The starting design is a 112-residue nanobody (VHH) set against a bacterial ABM domain-containing protein, with its CDR2 and nearby framework lying across the target's helices and an adjoining loop.

Target sequence: MSIWVILKSQVKSEKYDDLMGFLEKNLPRVRSFPGCFGVSVQRSSDDRTMLFQERWLSRSHHESYLESISQNGVMEALAGFLEKPPEILYLEDVDI

Starting nanobody: EVQLVESGGGLVQAGGSLRLSCVASGITISRNQLAWYRQPPGNERDWVATILFGMAWYADSVKGRFTVSRDNAKNTLYLQMNSLEPEDTATYYCWDNEFNIWGQGTLVTVSS

Folding the sequences together gives this model.
């Protein structure tokens, strides 16, 4: 059963536009990674909270993606835009 | 049944060191995002350090002085705090992102 992966990030003051440029270059990489079904991005009205709503085949597929970007410098680059690491939730659909 | 228990806090003089431990029970923490936060007296909790997939992330105020690590065999998160300053005085909490649970905290007091 595929899952939701929700990332909640706090964007550093004055880094929003730079993060947008970074995401434009890097979101295609996420969207094409094995097991990723899609990524949508939302922001709070003050541009300080950014939410990533992602659909993955499994938690293990998402963890493989995280390991890949931890080794190629992408995660370190992302960290430069954020106050702290994203909060990450792994969620299943509720049948109601 | 799922618990995080911090220990290792105490009174230490400025320039000293402490190592905090956070022992997890009822869960295996080997793959979880784990963090240390601190709450100075009368203030909000501030983020200190995080382990996410073998990468360690640090708040600017502790970078170079604190080291976060995880021992999967002991199901334990550590915070090594060196070169302590009076502004490091706080109750230190560990947090597990997976279950959104906090420990009870351990008090660190750094005297000048």
């Amino acid at each position: 059963m595929s899952i939701w992966v929700i990332l909640k990030s706090q964007v550093k003051s004055e880094k929003y536009d730079d993060l947008m440029g970074f995401l434009e270059k890097n979101l295609p990489r996420v969207r094409s990674f094995p097991g990723c079904f899609g990524v949508s991005v939302q922001r709070s009205s003050d541009d300080r909270t950014m939410l990533f709503q992602e659909r993955w085949l499994s938690r293990s597929h998402h963890e493989s993606y995280l390991e890949s970007i931890s080794q190629n410098g992408v995660m370190e680059a992302l960290a430069g835009f954020l106050e702290k690491p994203p909060e990450i939730l792994y969620l299943e659909d509720v049948d109601i | 049944e799922v618990q995080l228990v911090e220990s290792g806090g105490g009174l230490v003089q400025a320039g000293g060191s402490l190592r905090l431990s956070c022992v997890a029970s009822g869960i295996t923490i080997s793959r979880n995002q784990l963090a240390w936060y601190r709450q100075p007296p009368g203030n909000e909790r501030d983020w200190v350090a995080t382990i996410l997939f073998g990468m360690a992330w640090y708040a600017d105020s502790v970078k170079g002085r604190f080291t976060v690590s995880r021992d999967n065999a002991k199901n334990t998160l550590y915070l090594q705090m060196n070169s302590l300053e009076p502004e490091d005085t706080a109750t230190y909490y560990c947090w597990d992102n997976e279950f959104n649970i906090w420990g009870q905290g351990t008090l660190v007091t750094v005297s000048s």

Residues are numbered sequentially along each chain, not by an antibody scheme. Every structure and every shift in binding described here comes from computation, not experiment.

In CDR2, the binder's Phe53, Met55 and Trp57 cover a helical surface that includes the target's Leu66 and Met75. Binder Trp47, Thr50 and Trp57 gather around the target's loop residue Pro85, while binder Tyr37 hydrogen-bonds to Lys84 beside it. Binder Gln33 and Asn97 hydrogen-bond to the target backbone, and salt bridges join binder Arg31 to target Glu63 and binder Glu98 to target Arg59. All changes are made in the binder.

The first step is p.Arg31Ile in CDR1, replacing the arginine that pairs with the target's Glu63. It is predicted to be harmless but no improvement, so the starting design stays. Isoleucine only grazes the target's Arg59 and Glu63, which suggests that the salt bridge is dispensable here.

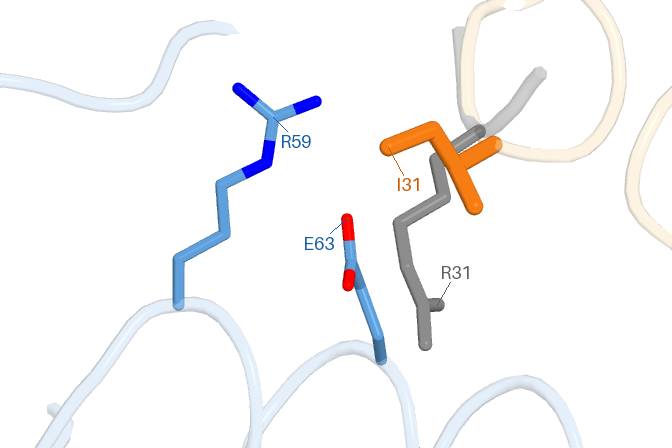
The p.Arg31Ile change beside target Arg59 and Glu63, with the old side chain in gray, the new one in orange and target residues in blue. Each close-up shows one of several predicted models, with close polar atoms joined by dashes; the text counts only contacts that most of the models share.

In CDR3, p.Asn97Tyr replaces an asparagine that hydrogen-bonds to the backbone of target Ile88. The predicted effect is neutral, and the change is not kept. Tyrosine lies along the target's Glu87, Ile88 and Leu89, while binder Tyr37 loses its bond to Lys84. The broader contact may roughly repay the lost hydrogen bonds.

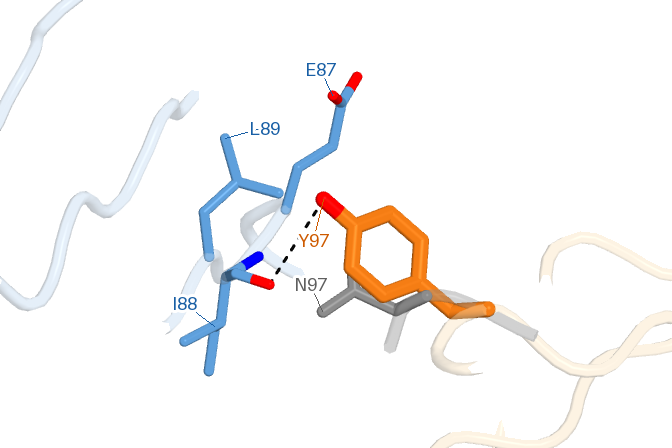
The p.Asn97Tyr change with target Glu87, Ile88 and Leu89.

With p.Arg31Lys, the partner of target Glu63 keeps its positive charge on a different side chain. This is predicted to be harmless, without a gain worth keeping. Lysine makes no lasting contact with the target, and the Tyr37 bond is lost. Charge alone evidently does not recreate the salt bridge.

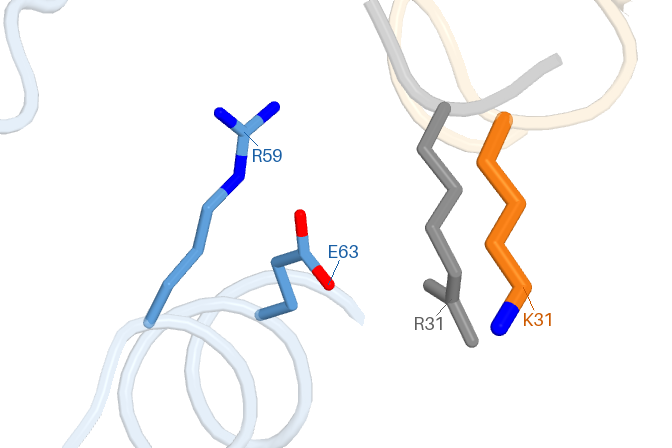
The p.Arg31Lys change near target Arg59 and Glu63.

Next, p.Gln33Gly removes the CDR1 side chain that hydrogen-bonds to the backbone of target Pro86. Predicted binding stays about level, and glutamine remains. Glycine has no persistent contact, so the bond probably adds little, as can happen when water is an equally good partner.

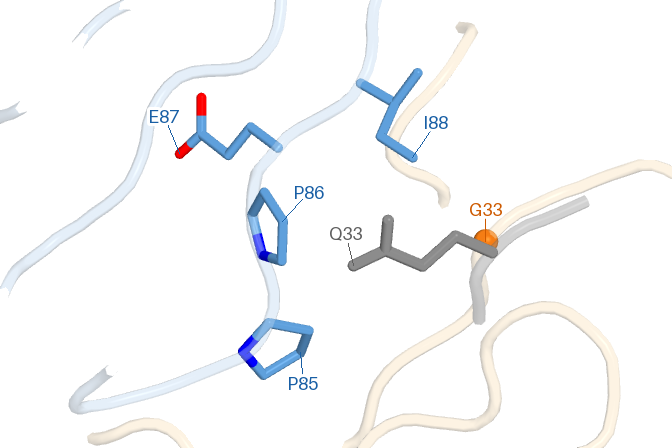
The p.Gln33Gly change beside the target stretch from Pro85 to Ile88.

The change p.Trp95Leu shrinks a CDR3 residue that only brushes target Glu87. It brings neither a predicted gain nor a loss and is set aside. Leucine holds no regular contact, and the hydrogen bonds from binder Tyr37 and Asn97 disappear. Both the ring and those bonds seem to be minor contributors.

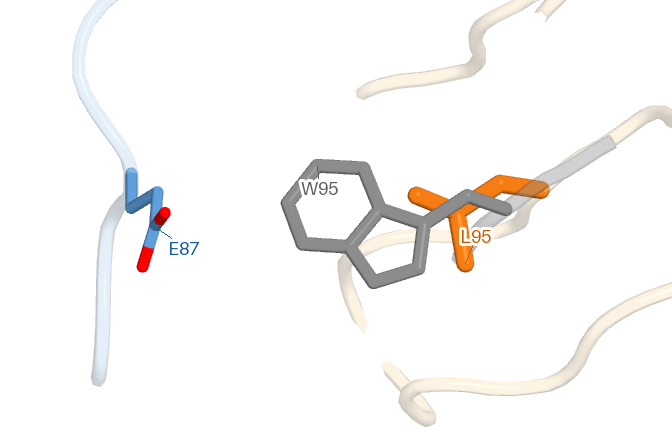
The p.Trp95Leu change with target Glu87.

In CDR2, p.Trp57Ala cuts back a ring that rests against the target's Met75, Ala79, Lys84 and Pro85. The result is a large predicted loss, and tryptophan stays. The variant cannot be placed reliably on the target. A methyl group is probably too small to cover this mostly nonpolar patch between helix and loop.

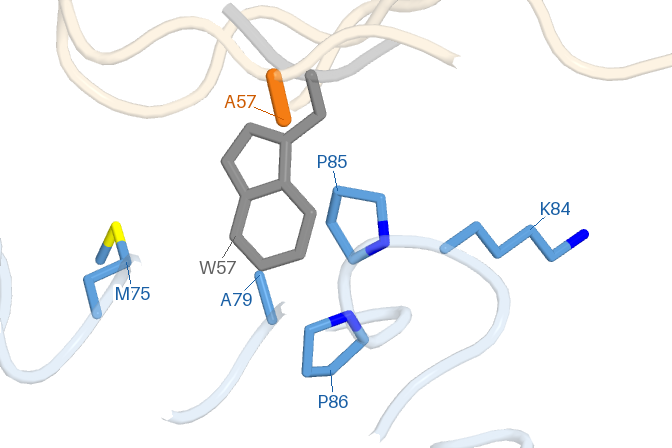
The p.Trp57Ala change with target Met75, Ala79, Lys84, Pro85 and Pro86.

At the same site, p.Trp57Thr puts a small, branched, polar residue in place of the ring spanning target Met75 and Pro85. This too is predicted to be very harmful and is dropped. Again no trustworthy complex emerges, which suggests that the patch needs much more hydrophobic surface than threonine offers.

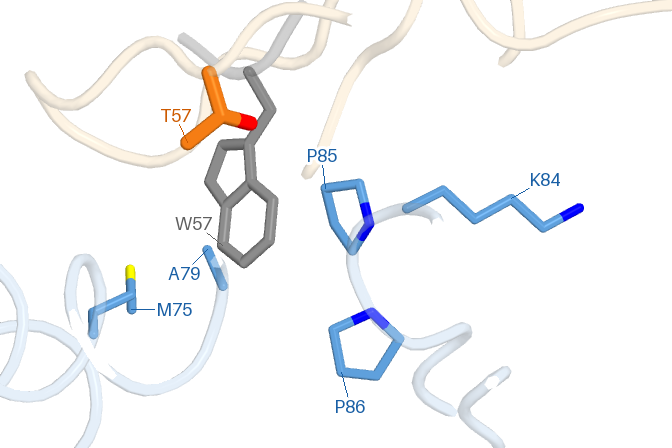
The p.Trp57Thr change with target Met75, Ala79, Lys84, Pro85 and Pro86.

The step p.Leu52Thr alters a CDR2 leucine in light contact with target Met75 and Ile88. It is predicted to be harmless, and the best design so far is unchanged. Threonine settles against target Pro85, binder Phe53 trades Glu63 for Met75, and the Tyr37 bond goes. The interface appears able to rearrange around a smaller, uncharged residue.

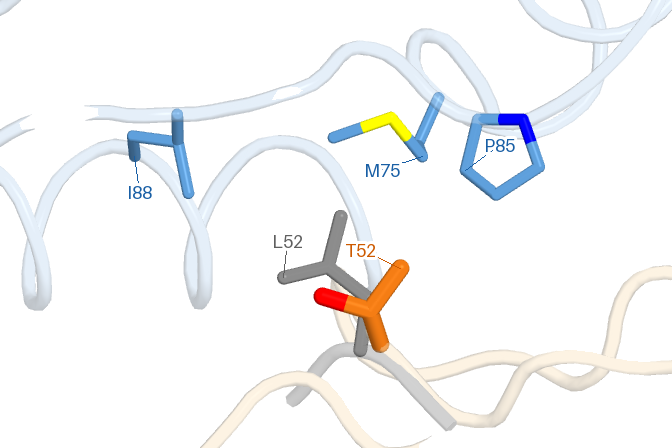
The p.Leu52Thr change among target Met75, Pro85 and Ile88.

Next door, p.Phe53Lys replaces the ring lying against the target's helical Glu63 and Leu66. The prediction is essentially unchanged, so lysine is not adopted. It leans on Glu63 without a salt bridge and leaves Leu66. The backbone of binder Arg31 gains a hydrogen bond to target Arg59, though their positive charges come close, and binder Met55 and Trp57 lose some contacts. These shifts may cancel, and a ring seems unnecessary at 53.

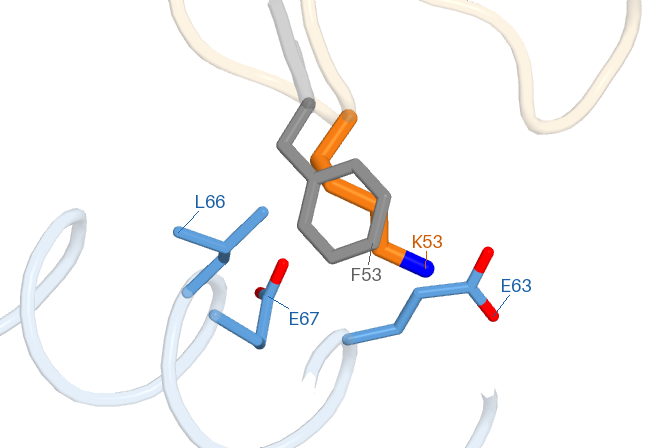
The p.Phe53Lys change with target Glu63, Leu66 and Glu67.

With p.Leu52Glu, a negative charge replaces the leucine that skims target Met75 and Ile88. A large predicted loss follows, and the change is discarded. There is no dependable model of the complex. Since threonine is tolerated, the likely problem is a carboxylate shut away from water among nonpolar side chains.

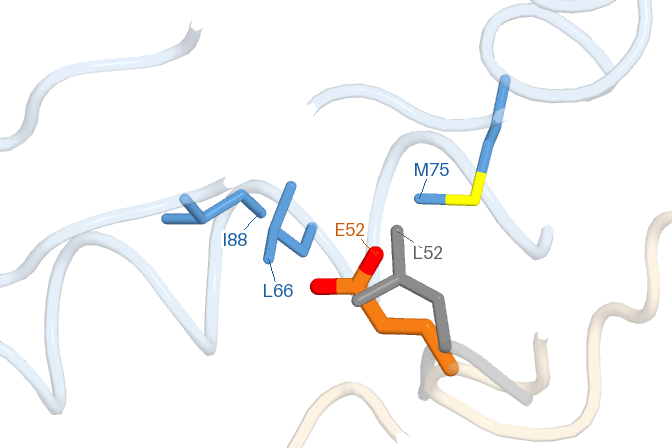
The p.Leu52Glu change among target Leu66, Met75 and Ile88.

Back in CDR3, p.Trp95Tyr puts a smaller aromatic ring where tryptophan grazes target Glu87. It is predicted to be harmless, no more, and is not retained. Tyrosine finds no stable contact and the Tyr37 bond is lost. As with leucine, the result suggests that position 95 is peripheral.

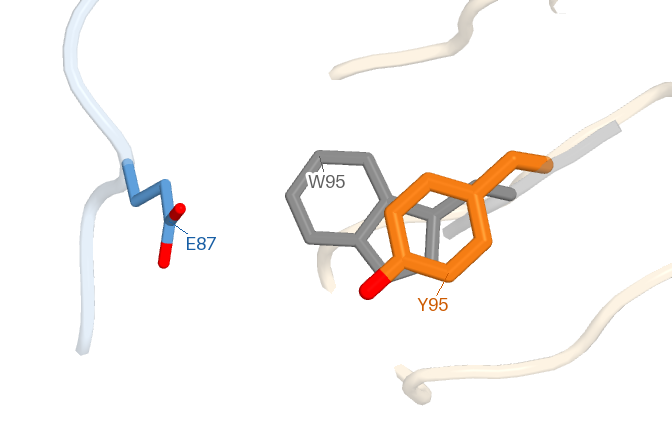
The p.Trp95Tyr change with target Glu87.

The change p.Arg31Phe swaps the salt-bridge partner of target Glu63 for an aromatic ring. This is predicted to be strongly harmful, so arginine stays. The binder's placement becomes uncertain. The missing bridge cannot be the whole reason, because isoleucine and lysine also lack it. A broad, rigid ring may fit poorly at this charged edge.

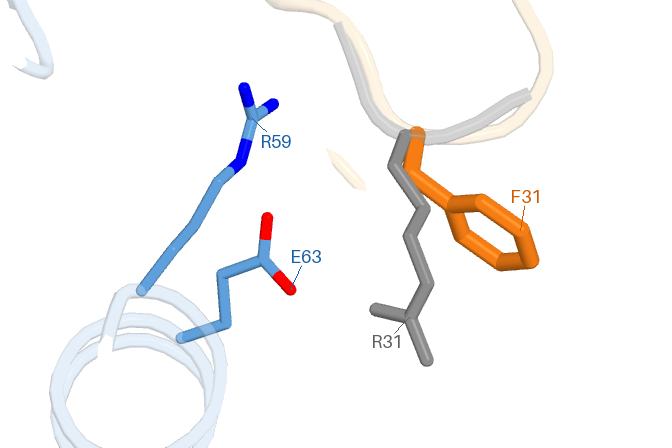
The p.Arg31Phe variant laid onto the earlier design's pose, with target Arg59 and Glu63.

In CDR2, p.Thr50Phe enlarges a residue that sits against target Pro85. The outcome is a predicted loss, and threonine is kept. Phenylalanine still meets Pro85, but binder Gln33 and Tyr37 lose their hydrogen bonds and Trp57 loses touch with Lys84. The extra bulk probably crowds the target loop away from its other partners.

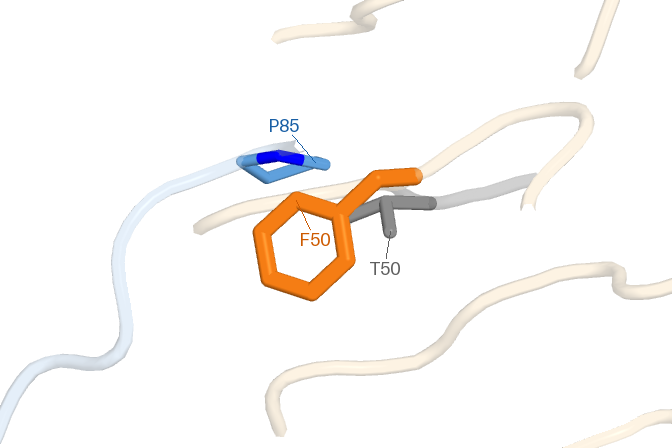
The p.Thr50Phe change with target Pro85.

Then p.Phe53Leu exchanges the ring against target Glu63 and Leu66 for a branched aliphatic side chain. It is predicted to be helpful, and this variant becomes the best design so far. Leucine touches the same residues, so the contacts do not explain the gain by themselves. Its smaller shape may sit more comfortably on the helix.

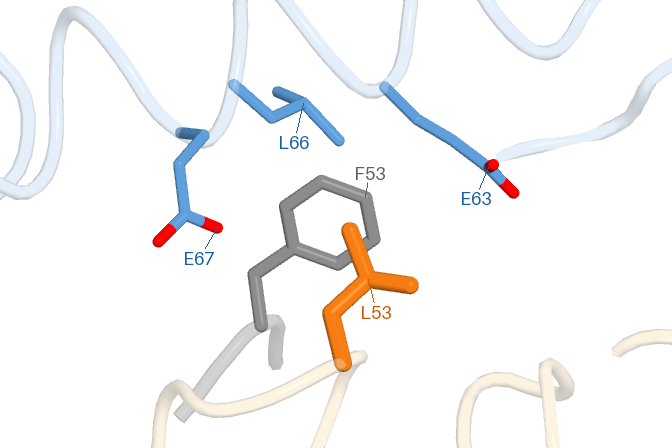
The p.Phe53Leu change with target Glu63, Leu66 and Glu67.

On the Leu53 design comes p.Arg31Ser. Here the arginine pairs with target Glu63 and hydrogen-bonds through its own backbone to target Arg59, whose like charge is close by. The change is a large predicted loss and is rejected. Serine only skims those residues, but so does the tolerated isoleucine, leaving the difference unexplained by contacts. Serine may be too small, or Arg31 may matter more once Leu53 is present.

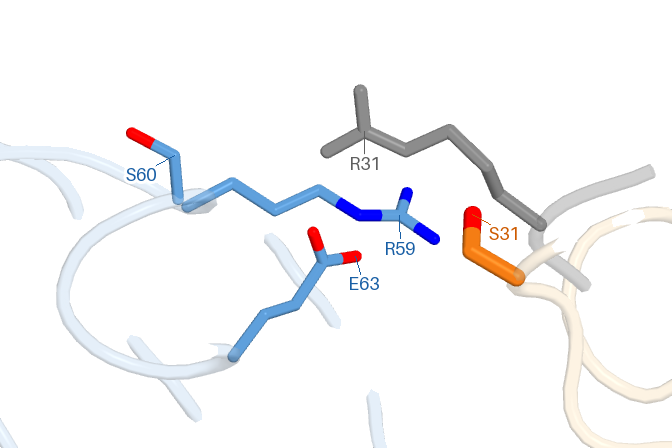
The p.Arg31Ser change with target Arg59, Ser60 and Glu63.

The step p.Trp57Phe trims the ring that, in the Leu53 design, rests against target Met75 and Pro85. It gives a predicted gain and is carried forward with Leu53. Phenylalanine keeps those contacts and reaches target Ala79, while binder Leu52 closes onto Ile88. It probably supplies the nonpolar surface that alanine and threonine lack, in a shape that seats better than tryptophan.

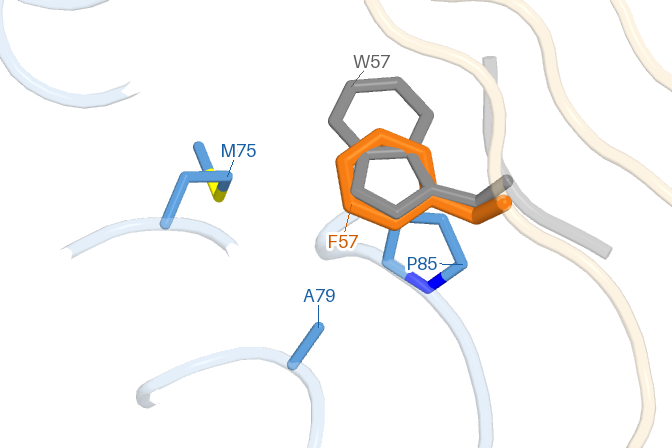
The p.Trp57Phe change with target Met75, Ala79 and Pro85.

With Leu53 and Phe57 in place, p.Met55Lys puts a charge on the CDR2 residue lying against target Ser70 and Met75. It is predicted to be very harmful, and methionine stays. Lysine touches Ser70, hydrogen-bonds to its backbone and forms a salt bridge with target Glu76, but leaves Met75. Binder Gln33 and Leu52 also lose hold of Ile88, and Leu53 of Glu63. The new polar bonds apparently cannot make up for the disturbed packing.

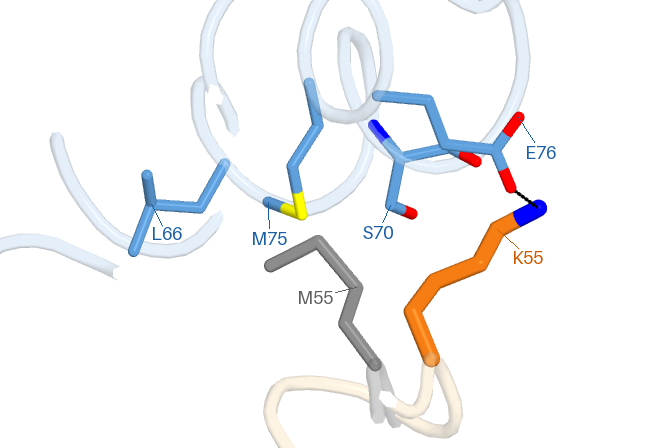
The p.Met55Lys change with target Leu66, Ser70, Met75 and Glu76.

The best design overall carries p.Phe53Leu and p.Trp57Phe. Together they amount to a large predicted gain over the start, with a confidently modelled interface.

Final nanobody: EVQLVESGGGLVQAGGSLRLSCVASGITISRNQLAWYRQPPGNERDWVATILLGMAFYADSVKGRFTVSRDNAKNTLYLQMNSLEPEDTATYYCWDNEFNIWGQGTLVTVSS

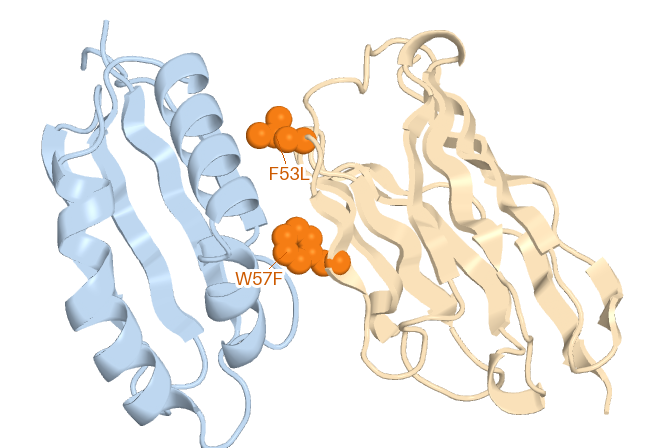
The whole final complex, with the target in pale blue, the binder in pale orange and the side chains that differ from the start as orange spheres.

For this target, the predictions favor a snug, hydrophobic CDR2 over the target's Leu66, Met75, Ala79, Pro85 and Ile88. Binder position 57 needs an aromatic ring, with phenylalanine ahead of tryptophan and small residues far behind. Leucine does best of those tried at 53, and methionine suits 55. Position 52 takes an uncharged residue such as leucine or threonine, and 50 is better left compact beside Pro85.

Around that core, the predictions are indifferent to the changes tried at binder positions 33, 95 and 97, and to the Tyr37 hydrogen bond. Arginine is the safest choice at 31, although isoleucine and lysine are tolerated in the starting design. Binder Trp47 and Glu98 keep their contacts but are untested. The changes to avoid are phenylalanine or serine at 31, a bulky ring at 50, an acid at 52, a small side chain at 57, and lysine at 55, even though it offers a salt bridge.